How does a small helical protein grip a surface that is both greasy and positively charged? The site on this bacterial MmcQ/YjbR family DNA-binding protein sets aromatic and aliphatic side chains among arginines and lysines, so a binder must cover the former without stranding the latter away from water.

Target: MTINELRILCLSLPGTHEKLTWGDGEHDGDVTFRVKDRIYLITGPDGGRASIRTSIDQQAELMDAFPDAFSSAPYVGRFGWVSVKLDLLDPELIRGVIEGAWRRTAPKAIVAEFDAARR

Starting minibinder, 66 residues: MTLLERMKELAKEYAKENTDPNDVVGDALISAYEDSPDKEEVIKFAKSLSVDEVLELAEELVEENQ

The predicted pose of the binder on its target:
């Protein structure tokens, strides 16, 4: 999955907006994807990796099944975030992980409206 | 206010919308990191024993909201 495809996918999910944050004037920050200002995906300027919110259980499953592509995210990995190499996996698997992150993060009413519109 | 006190305030806010204490602490750390003028202080806090105090609080708060 390319960084542009990742951006298009995130922005297609209701309530998602992107924000560049924590740049320091010498370095560009990271692009973050958020719903109700809660972050569920973080990518750096090179676009090769993304950090994605998961549960502790999902994190363990992904890292066990795909140890070359998934690792514990820096600093917040202890709390269920994964780091993923975007080019090592089937795009459909990555898409499912990203949608799952959004579902975990978004207000339940937003998720319910999304699901109802798709039925 | 200290970083620990700020983290506890953030945990109280995030616990209202989370059923998993790990998400509460993760959200609080990310919020503190974004807002802090000293990013290295937050990184050091995340690796310290002090983050465990916030996790314990988050566990209590999530249980109380059930």
């Amino acid at each position: 999955m390319t960084i542009n495809e990742l951006r298009i996918l995130c922005l297609s999910l209701p309530g998602t907006h992107e924000k560049l944050t924590w740049g320091d004037g010498e370095h560009d920050g990271d692009v973050t994807f958020r719903v109700k200002d809660r972050i569920y995906l973080i990518t750096g300027p090179d676009g090769g990796r993304a950090s994605i919110r998961t549960s502790i259980d999902q994190q363990a499953e992904l890292m066990d099944a795909f140890p070359d592509a998934f690792s514990s995210a820096p600093y917040v990995g202890r709390f269920g975030w994964v780091s993923v190499k975007l080019d090592l996996l089937d795009p459909e698997l990555i898409r499912g992980v990203i949608e799952g992150a959004w579902r975990r993060t978004a207000p339940k009413a937003i998720v319910a409206e999304f699901d109802a519109a798709r039925r | 206010m200290t970083l620990l006190e700020r983290m506890k305030e953030l945990a109280k806010e995030y616990a209202k919308e989370n059923t998993d204490p790990n998400d509460v602490v993760g959200d609080a750390l990310i919020s503190a990191y974004e807002d802090s003028p000293d990013k290295e202080e937050v990184i050091k806090f995340a690796k310290s024993l002090s983050v465990d105090e916030v996790l314990e609080l988050a566990e209590e708060l999530v249980e109380e909201n059930q």

All structures and binding outcomes here come from modeling, so each is a prediction, not a measurement. Every step alters the parent sequence, the best design so far.

Q: Lys47, in binder helix 3, lies against target Tyr75. What does Lys47Phe do?

A: It is expected to enhance affinity, and joins the parent sequence. Phe47 keeps the contact, while binder Ala46 gains one with Tyr75 and Glu17 with target Arg38. A ring probably covers tyrosine better than a flexible, charged chain does.

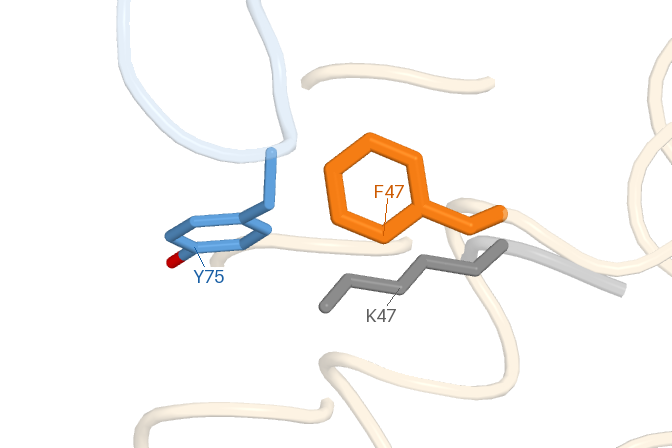
Lys47Phe beside Tyr75, with the old side chain gray, the new one orange and target residues blue. Throughout, dashed lines are the polar contacts of just the one model drawn; the description keeps to bonds found in a majority of the models.

Q: Leu55, in helix 4, only grazes target Arg78 and Phe79. How does Leu55His fare?

A: It is a much poorer predicted binder. His55 finds no lasting partner, and binder Asn18 and Leu29 lose contacts. Leucine may support the binder's own helix packing in a way that polar histidine cannot.

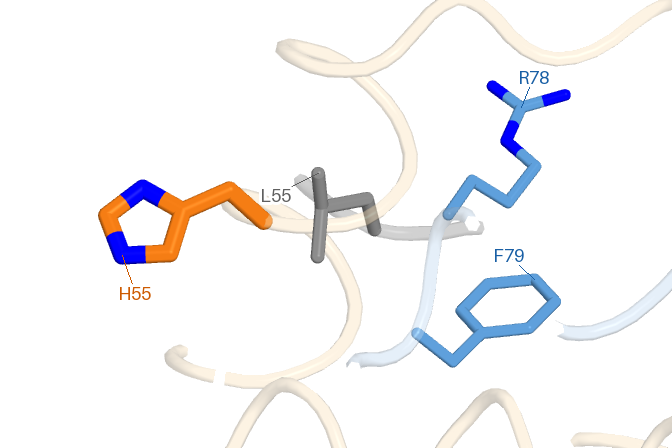
Leu55His with target Arg78 and Phe79.

Q: Tyr33, in helix 2, touches target Trp22 and Tyr75. What about Tyr33Met?

A: This is computed to be unfavorable. Met33 retains only Tyr75, although binder Lys39 picks up Trp22. A broad ring seems better suited to spanning two aromatics.

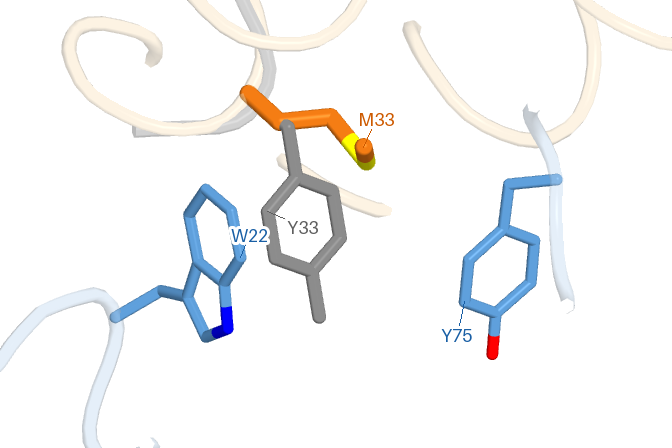
Tyr33Met with target Trp22 and Tyr75.

Q: Asn22, early in helix 2, rests on target Ile56 and Phe79. What follows from Asn22Glu?

A: It is expected to reduce affinity sharply. Yet Glu22 keeps both contacts, adding a hydrogen bond to the Ile56 backbone and a salt bridge to target Arg104. These gains do not explain the result; partly burying a charge may cost more than they return.

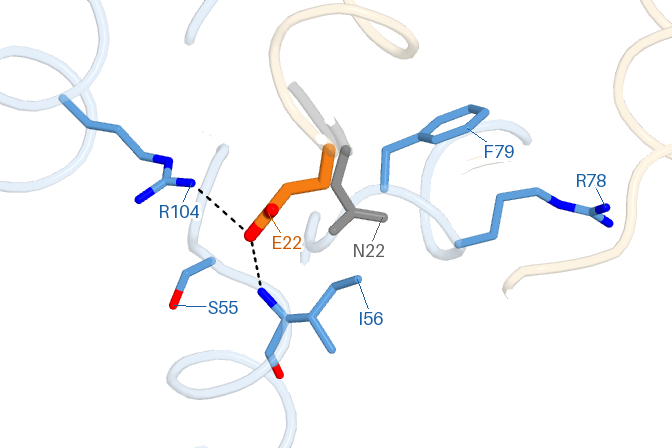
Asn22Glu near target Ile56, Phe79 and Arg104.

Q: Facing the same Ile56 and Phe79, how does Asn22Leu do?

A: It too is a far poorer predicted binder, and the model cannot place it reliably. Since charged and nonpolar replacements both lose, asparagine's compact, neutral, polar side chain may be what fits.

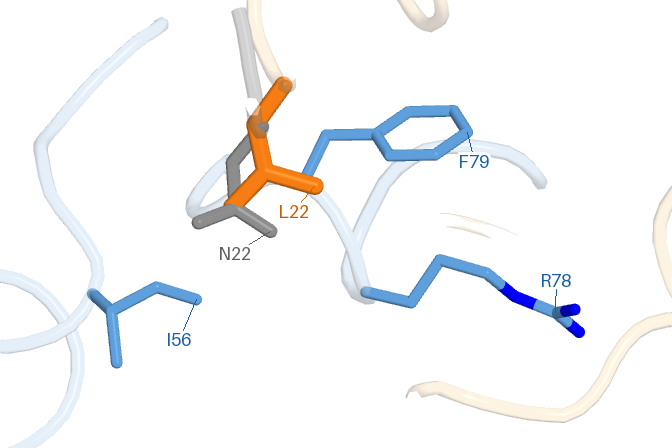
Asn22Leu near target Ile56, Arg78 and Phe79.

Q: Loop residue Asp20 pairs with target Arg104, and Asp27 in helix 2 with Arg38 and Arg53. Tyr33 spans target Trp22 and Tyr75, while Lys39 brushes Trp22. What if we combine Asp20Gln, Asp27Glu, Tyr33Trp and Lys39Phe?

A: The set is computed to be strongly unfavorable, with no trustworthy bound arrangement. It removes an acid, lengthens another and adds two bulky rings, but we cannot single out a cause.

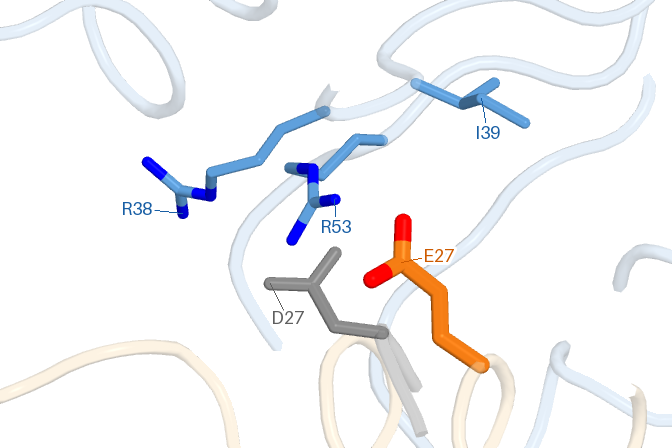
Asp27Glu, overlaid on the parent's pose, with target Arg38, Ile39 and Arg53.

Q: Ile30, in helix 2, nestles among target Trp22, Ile39, Val76 and Trp81. Does the isomer swap Ile30Leu matter?

A: The result is a better predicted binder, and we keep it. Leu30 trades Trp22 for target Ile42, and binder Glu17 gains a salt bridge to target Lys36. Branching farther from the backbone probably suits this hollow, and leucine also favors helices.

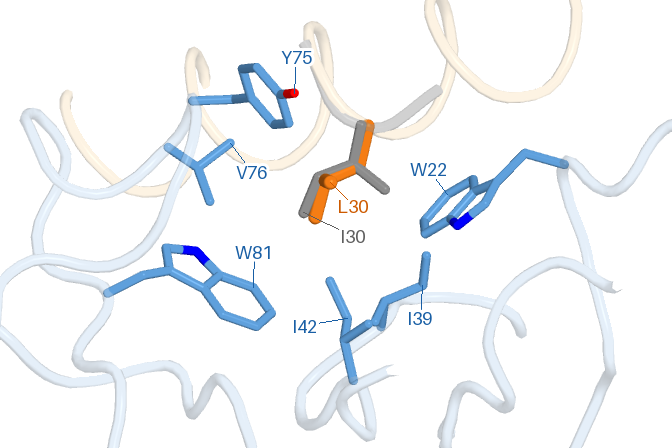
Ile30Leu among target Trp22, Ile39, Ile42, Val76 and Trp81.

Q: Gly26, in helix 2, skims target Val76 and Phe79, and Asp52, in helix 4, pairs with Arg78. Thr19 and Glu63 have no regular partners. What comes of Thr19Asp, Gly26Ser, Asp52Gln and Glu63Lys?

A: Together they are expected to enhance affinity, and all four enter the parent sequence. Asp19 forms a salt bridge with target Lys108. Ser26 hydrogen-bonds to target Arg53 and Trp81 and packs against Val76 and Trp81. Gln52 holds Arg78 by a hydrogen bond, Lys63 stays out of contact, and Leu30 loses Ile42. The new polar links are plausible contributors, though none is tested alone.

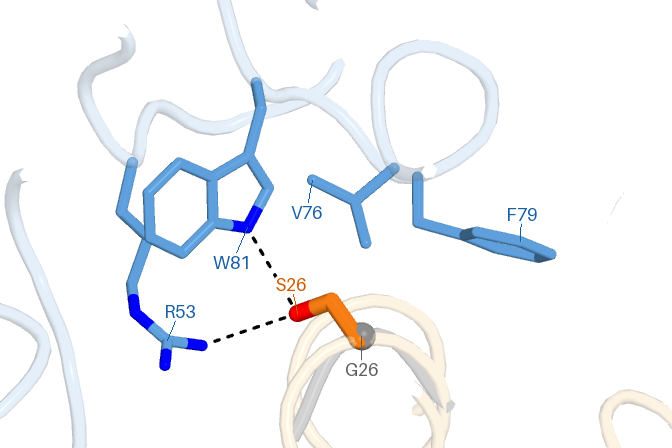
Gly26Ser with target Arg53, Val76, Phe79 and Trp81.

Q: Asp23, in helix 2, bridges target Arg53 and Arg104. What does one more methylene, in Asp23Glu, do?

A: It is expected to reduce affinity greatly. Glu23 keeps Arg104 but exchanges Arg53 for Arg38. Binder Glu17 and Asn18 lose Arg38, and Asp19 loses Lys108. The longer reach apparently disturbs the surrounding network despite an unchanged charge.

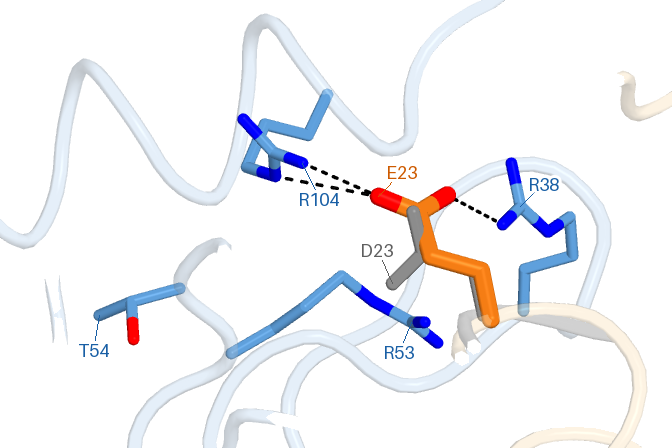
Asp23Glu among target Arg38, Arg53 and Arg104.

Q: Val25, in helix 2, leans on target Phe79. How does Val25Lys compare?

A: It is computed to be highly unfavorable, and its placement is uncertain. Lysine presumably spoils a small nonpolar contact while bringing positive charge toward a positive surface.

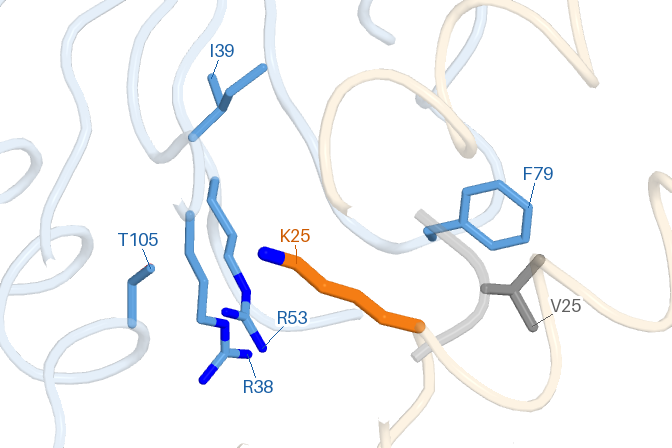
Val25Lys with target residues including Arg53 and Phe79.

Q: Leu29 covers target Tyr75, Val76 and Phe79, its backbone bonding to Tyr75. Leu30 meets Ile39, Tyr75, Val76 and Trp81. Glu34, also in helix 2, pairs with target Lys19 and Arg34 and touches Thr21 and Trp22, while Phe47 lies on Tyr75. What of Leu29Ile, Leu30Ala, Glu34Ser and Phe47Tyr?

A: This is a much poorer predicted binder. Ile29 loses the backbone bond, Ala30 reaches only Ile39, and Ser34 forfeits both salt bridges. New hydrogen bonds from Ser34 and Tyr47 seem unable to repay the lost packing and charge pairing.

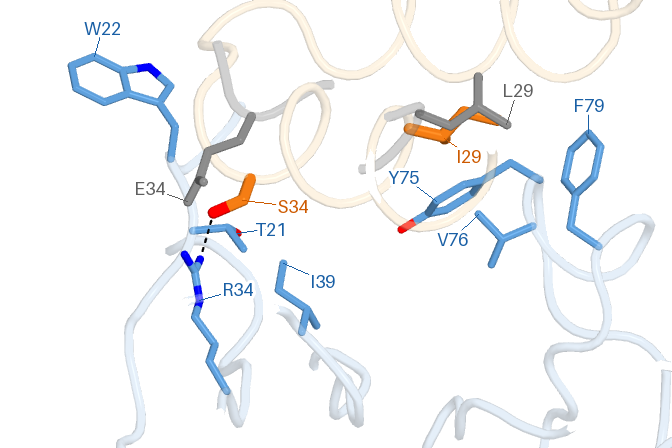
Glu34Ser and Leu29Ile with target residues including Thr21, Arg34, Tyr75 and Phe79.

Q: Asp19 pairs with target Lys108, Ser26 bonds to Arg53 and Trp81, Leu30 fills its hollow, and Val51, in helix 4, touches Phe79. What happens with Asp19Glu, Ser26Ala, Leu30Ile and Val51Thr?

A: The combination is expected to reduce affinity substantially. Glu19 hardly reaches Lys108, Ala26 lacks both hydrogen bonds, Ile30 swaps Tyr75 for Trp22, and Thr51 stays on Phe79. Undoing features of two earlier gains probably contributes.

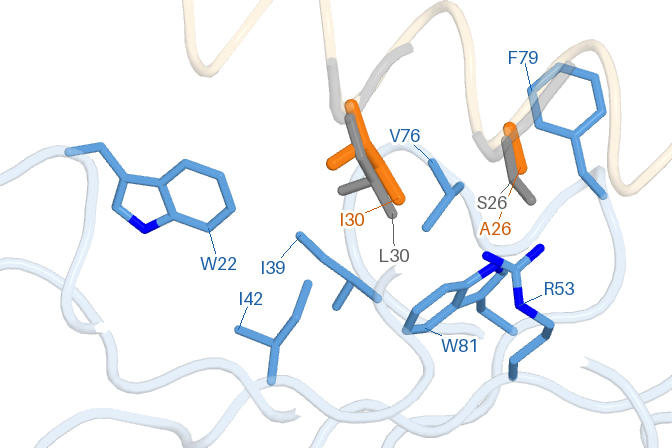
Leu30Ile and Ser26Ala with target residues including Trp22, Arg53, Val76 and Trp81.

Q: Asp27 forms salt bridges with target Arg38 and Arg53. What does Asp27Leu bring?

A: A poorer predicted binder. Leu27 merely packs against Arg38, and Asp19 loses Lys108. Binder Glu17 now pairs with Arg38 and Asn18 bonds to Arg53, which may partly offset the missing acid.

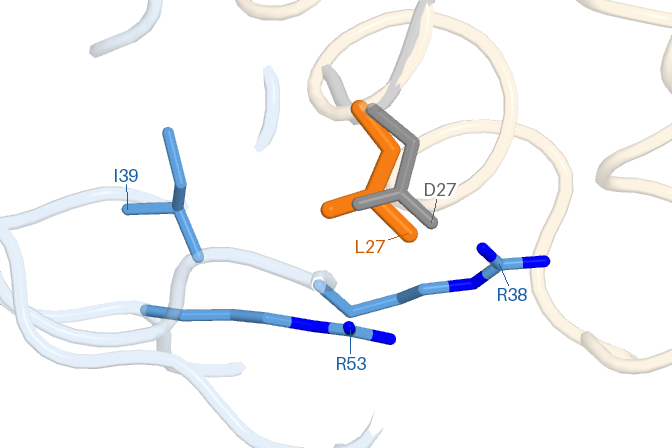
Asp27Leu with target Arg38, Ile39 and Arg53.

Q: Loop residue Asn18 hydrogen-bonds to target Arg38, Asp19 pairs with Lys108, Leu30 sits by Trp81, and Glu34 holds Lys19 and Arg34. How do Asn18Phe, Asp19Glu, Leu30Phe and Glu34Met fare?

A: They are computed to be very unfavorable. Phe18 lies against target Arg38, Arg53 and Thr105, Glu19 keeps Lys108, and Phe30 reaches Ile42. Met34 touches only Thr21, and binder Asp27 loses Arg38. Nonpolar contact seems a poor substitute for polar bonds to these basic residues.

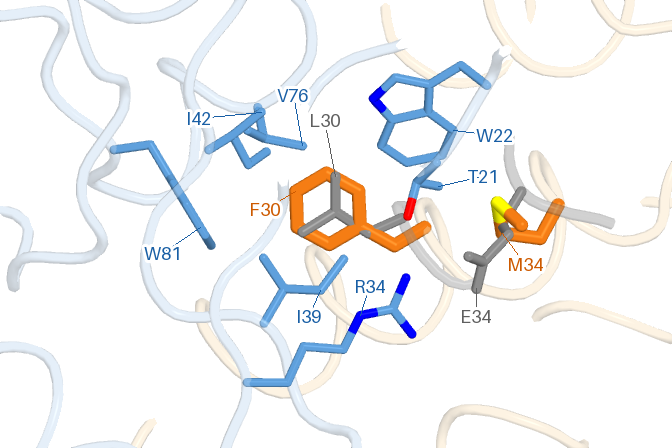
Leu30Phe and Glu34Met with target residues including Thr21, Arg34, Ile42 and Trp81.

Q: Val51 touches target Phe79. What is the effect of Val51Tyr?

A: It is expected to reduce affinity markedly. Tyr51 packs on Phe79 and target Arg78 and hydrogen-bonds to the latter, but binder Leu29 loses Tyr75 and Val76. The larger ring may pry helix 2 from its seat.

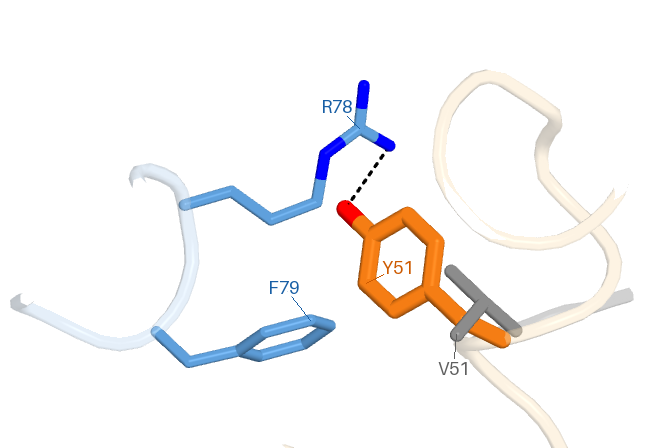
Val51Tyr with target Arg78 and Phe79.

Q: Asn18 bonds to target Arg38, Asp23 pairs with Arg53 and Arg104, Glu34 pairs with Lys19 and Arg34, and Val51 meets Phe79. What about Asn18Trp, Asp23Gln, Glu34Tyr and Val51Phe?

A: The variant is a far poorer predicted binder. All three rings find packing, and Tyr34 hydrogen-bonds to target Asp30. However, positions 23 and 34 lose their salt bridges, as do binder Asp19 and Asp20. Weaker charge pairing is a likely cause, though bulk at 51 may add to it.

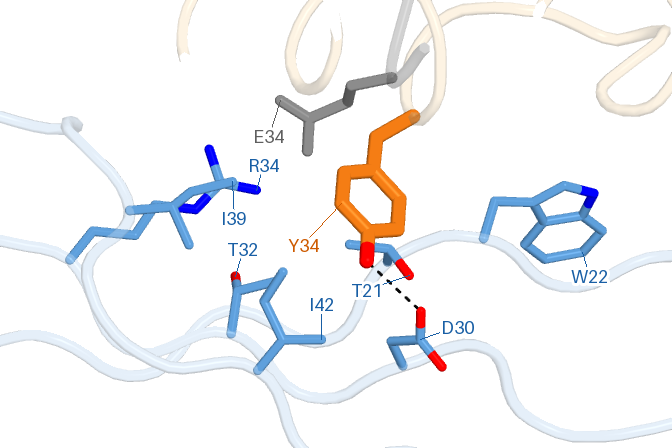
Glu34Tyr with target residues including Thr21, Asp30, Arg34 and Ile42.

Q: Glu17, in helix 1, and Asn18 both contact target Arg38, Leu30 occupies its hollow, and Phe47 covers Tyr75. Where do Glu17Arg, Asn18Ser, Leu30Gln and Phe47Leu lead?

A: They are computed to be unfavorable. Arg17 bonds to the target Lys36 backbone but puts like charge beside Arg38, which Ser18 scarcely touches. Gln30 retains only Ile39 and Trp81, while Leu47 stays on Tyr75. Repulsion and a polar group in the hollow could both contribute.

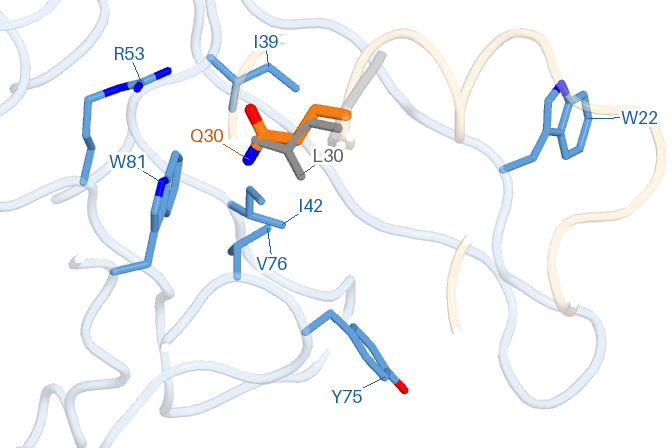
Leu30Gln with target residues including Ile39, Val76 and Trp81.

The best design carries Lys47Phe, Ile30Leu, Thr19Asp, Gly26Ser, Asp52Gln and Glu63Lys. It is a far better predicted binder than the start, with a confidently modeled interface.

Final sequence: MTLLERMKELAKEYAKENDDPNDVVSDALLSAYEDSPDKEEVIKFAFSLSVQEVLELAEELVKENQ

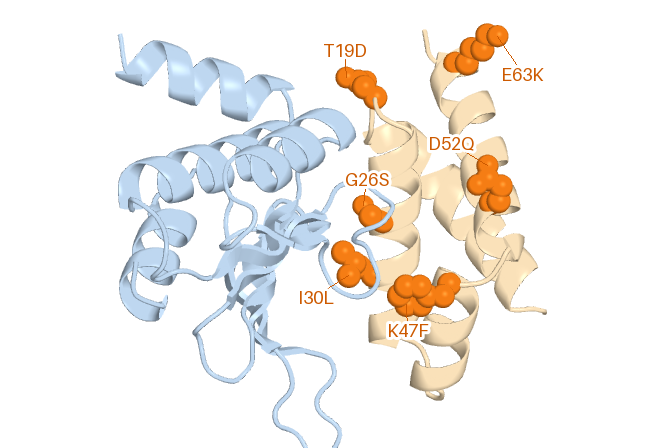
The final complex, target pale blue and binder pale orange, with side chains that differ from the start as orange spheres.

What does this target want? The predictions favor a nonpolar core: binder Val25, Leu29 and Leu30 against target Ile39, Val76, Phe79 and Trp81, rings at 33 and 47 on Tyr75, a compact Val51 and a nonpolar Leu55. They favor a neutral Asn22 and short acids at 23 and 27 facing the arginines. With evidence only from combined replacements, they also favor Asp19, Asp20 and Glu34 opposite basic residues, and hydrogen bonds from Asn18 and Ser26. They disfavor a longer acid at 23, charge at 22 or 25, bulk at 51, and giving up salt bridges for extra packing.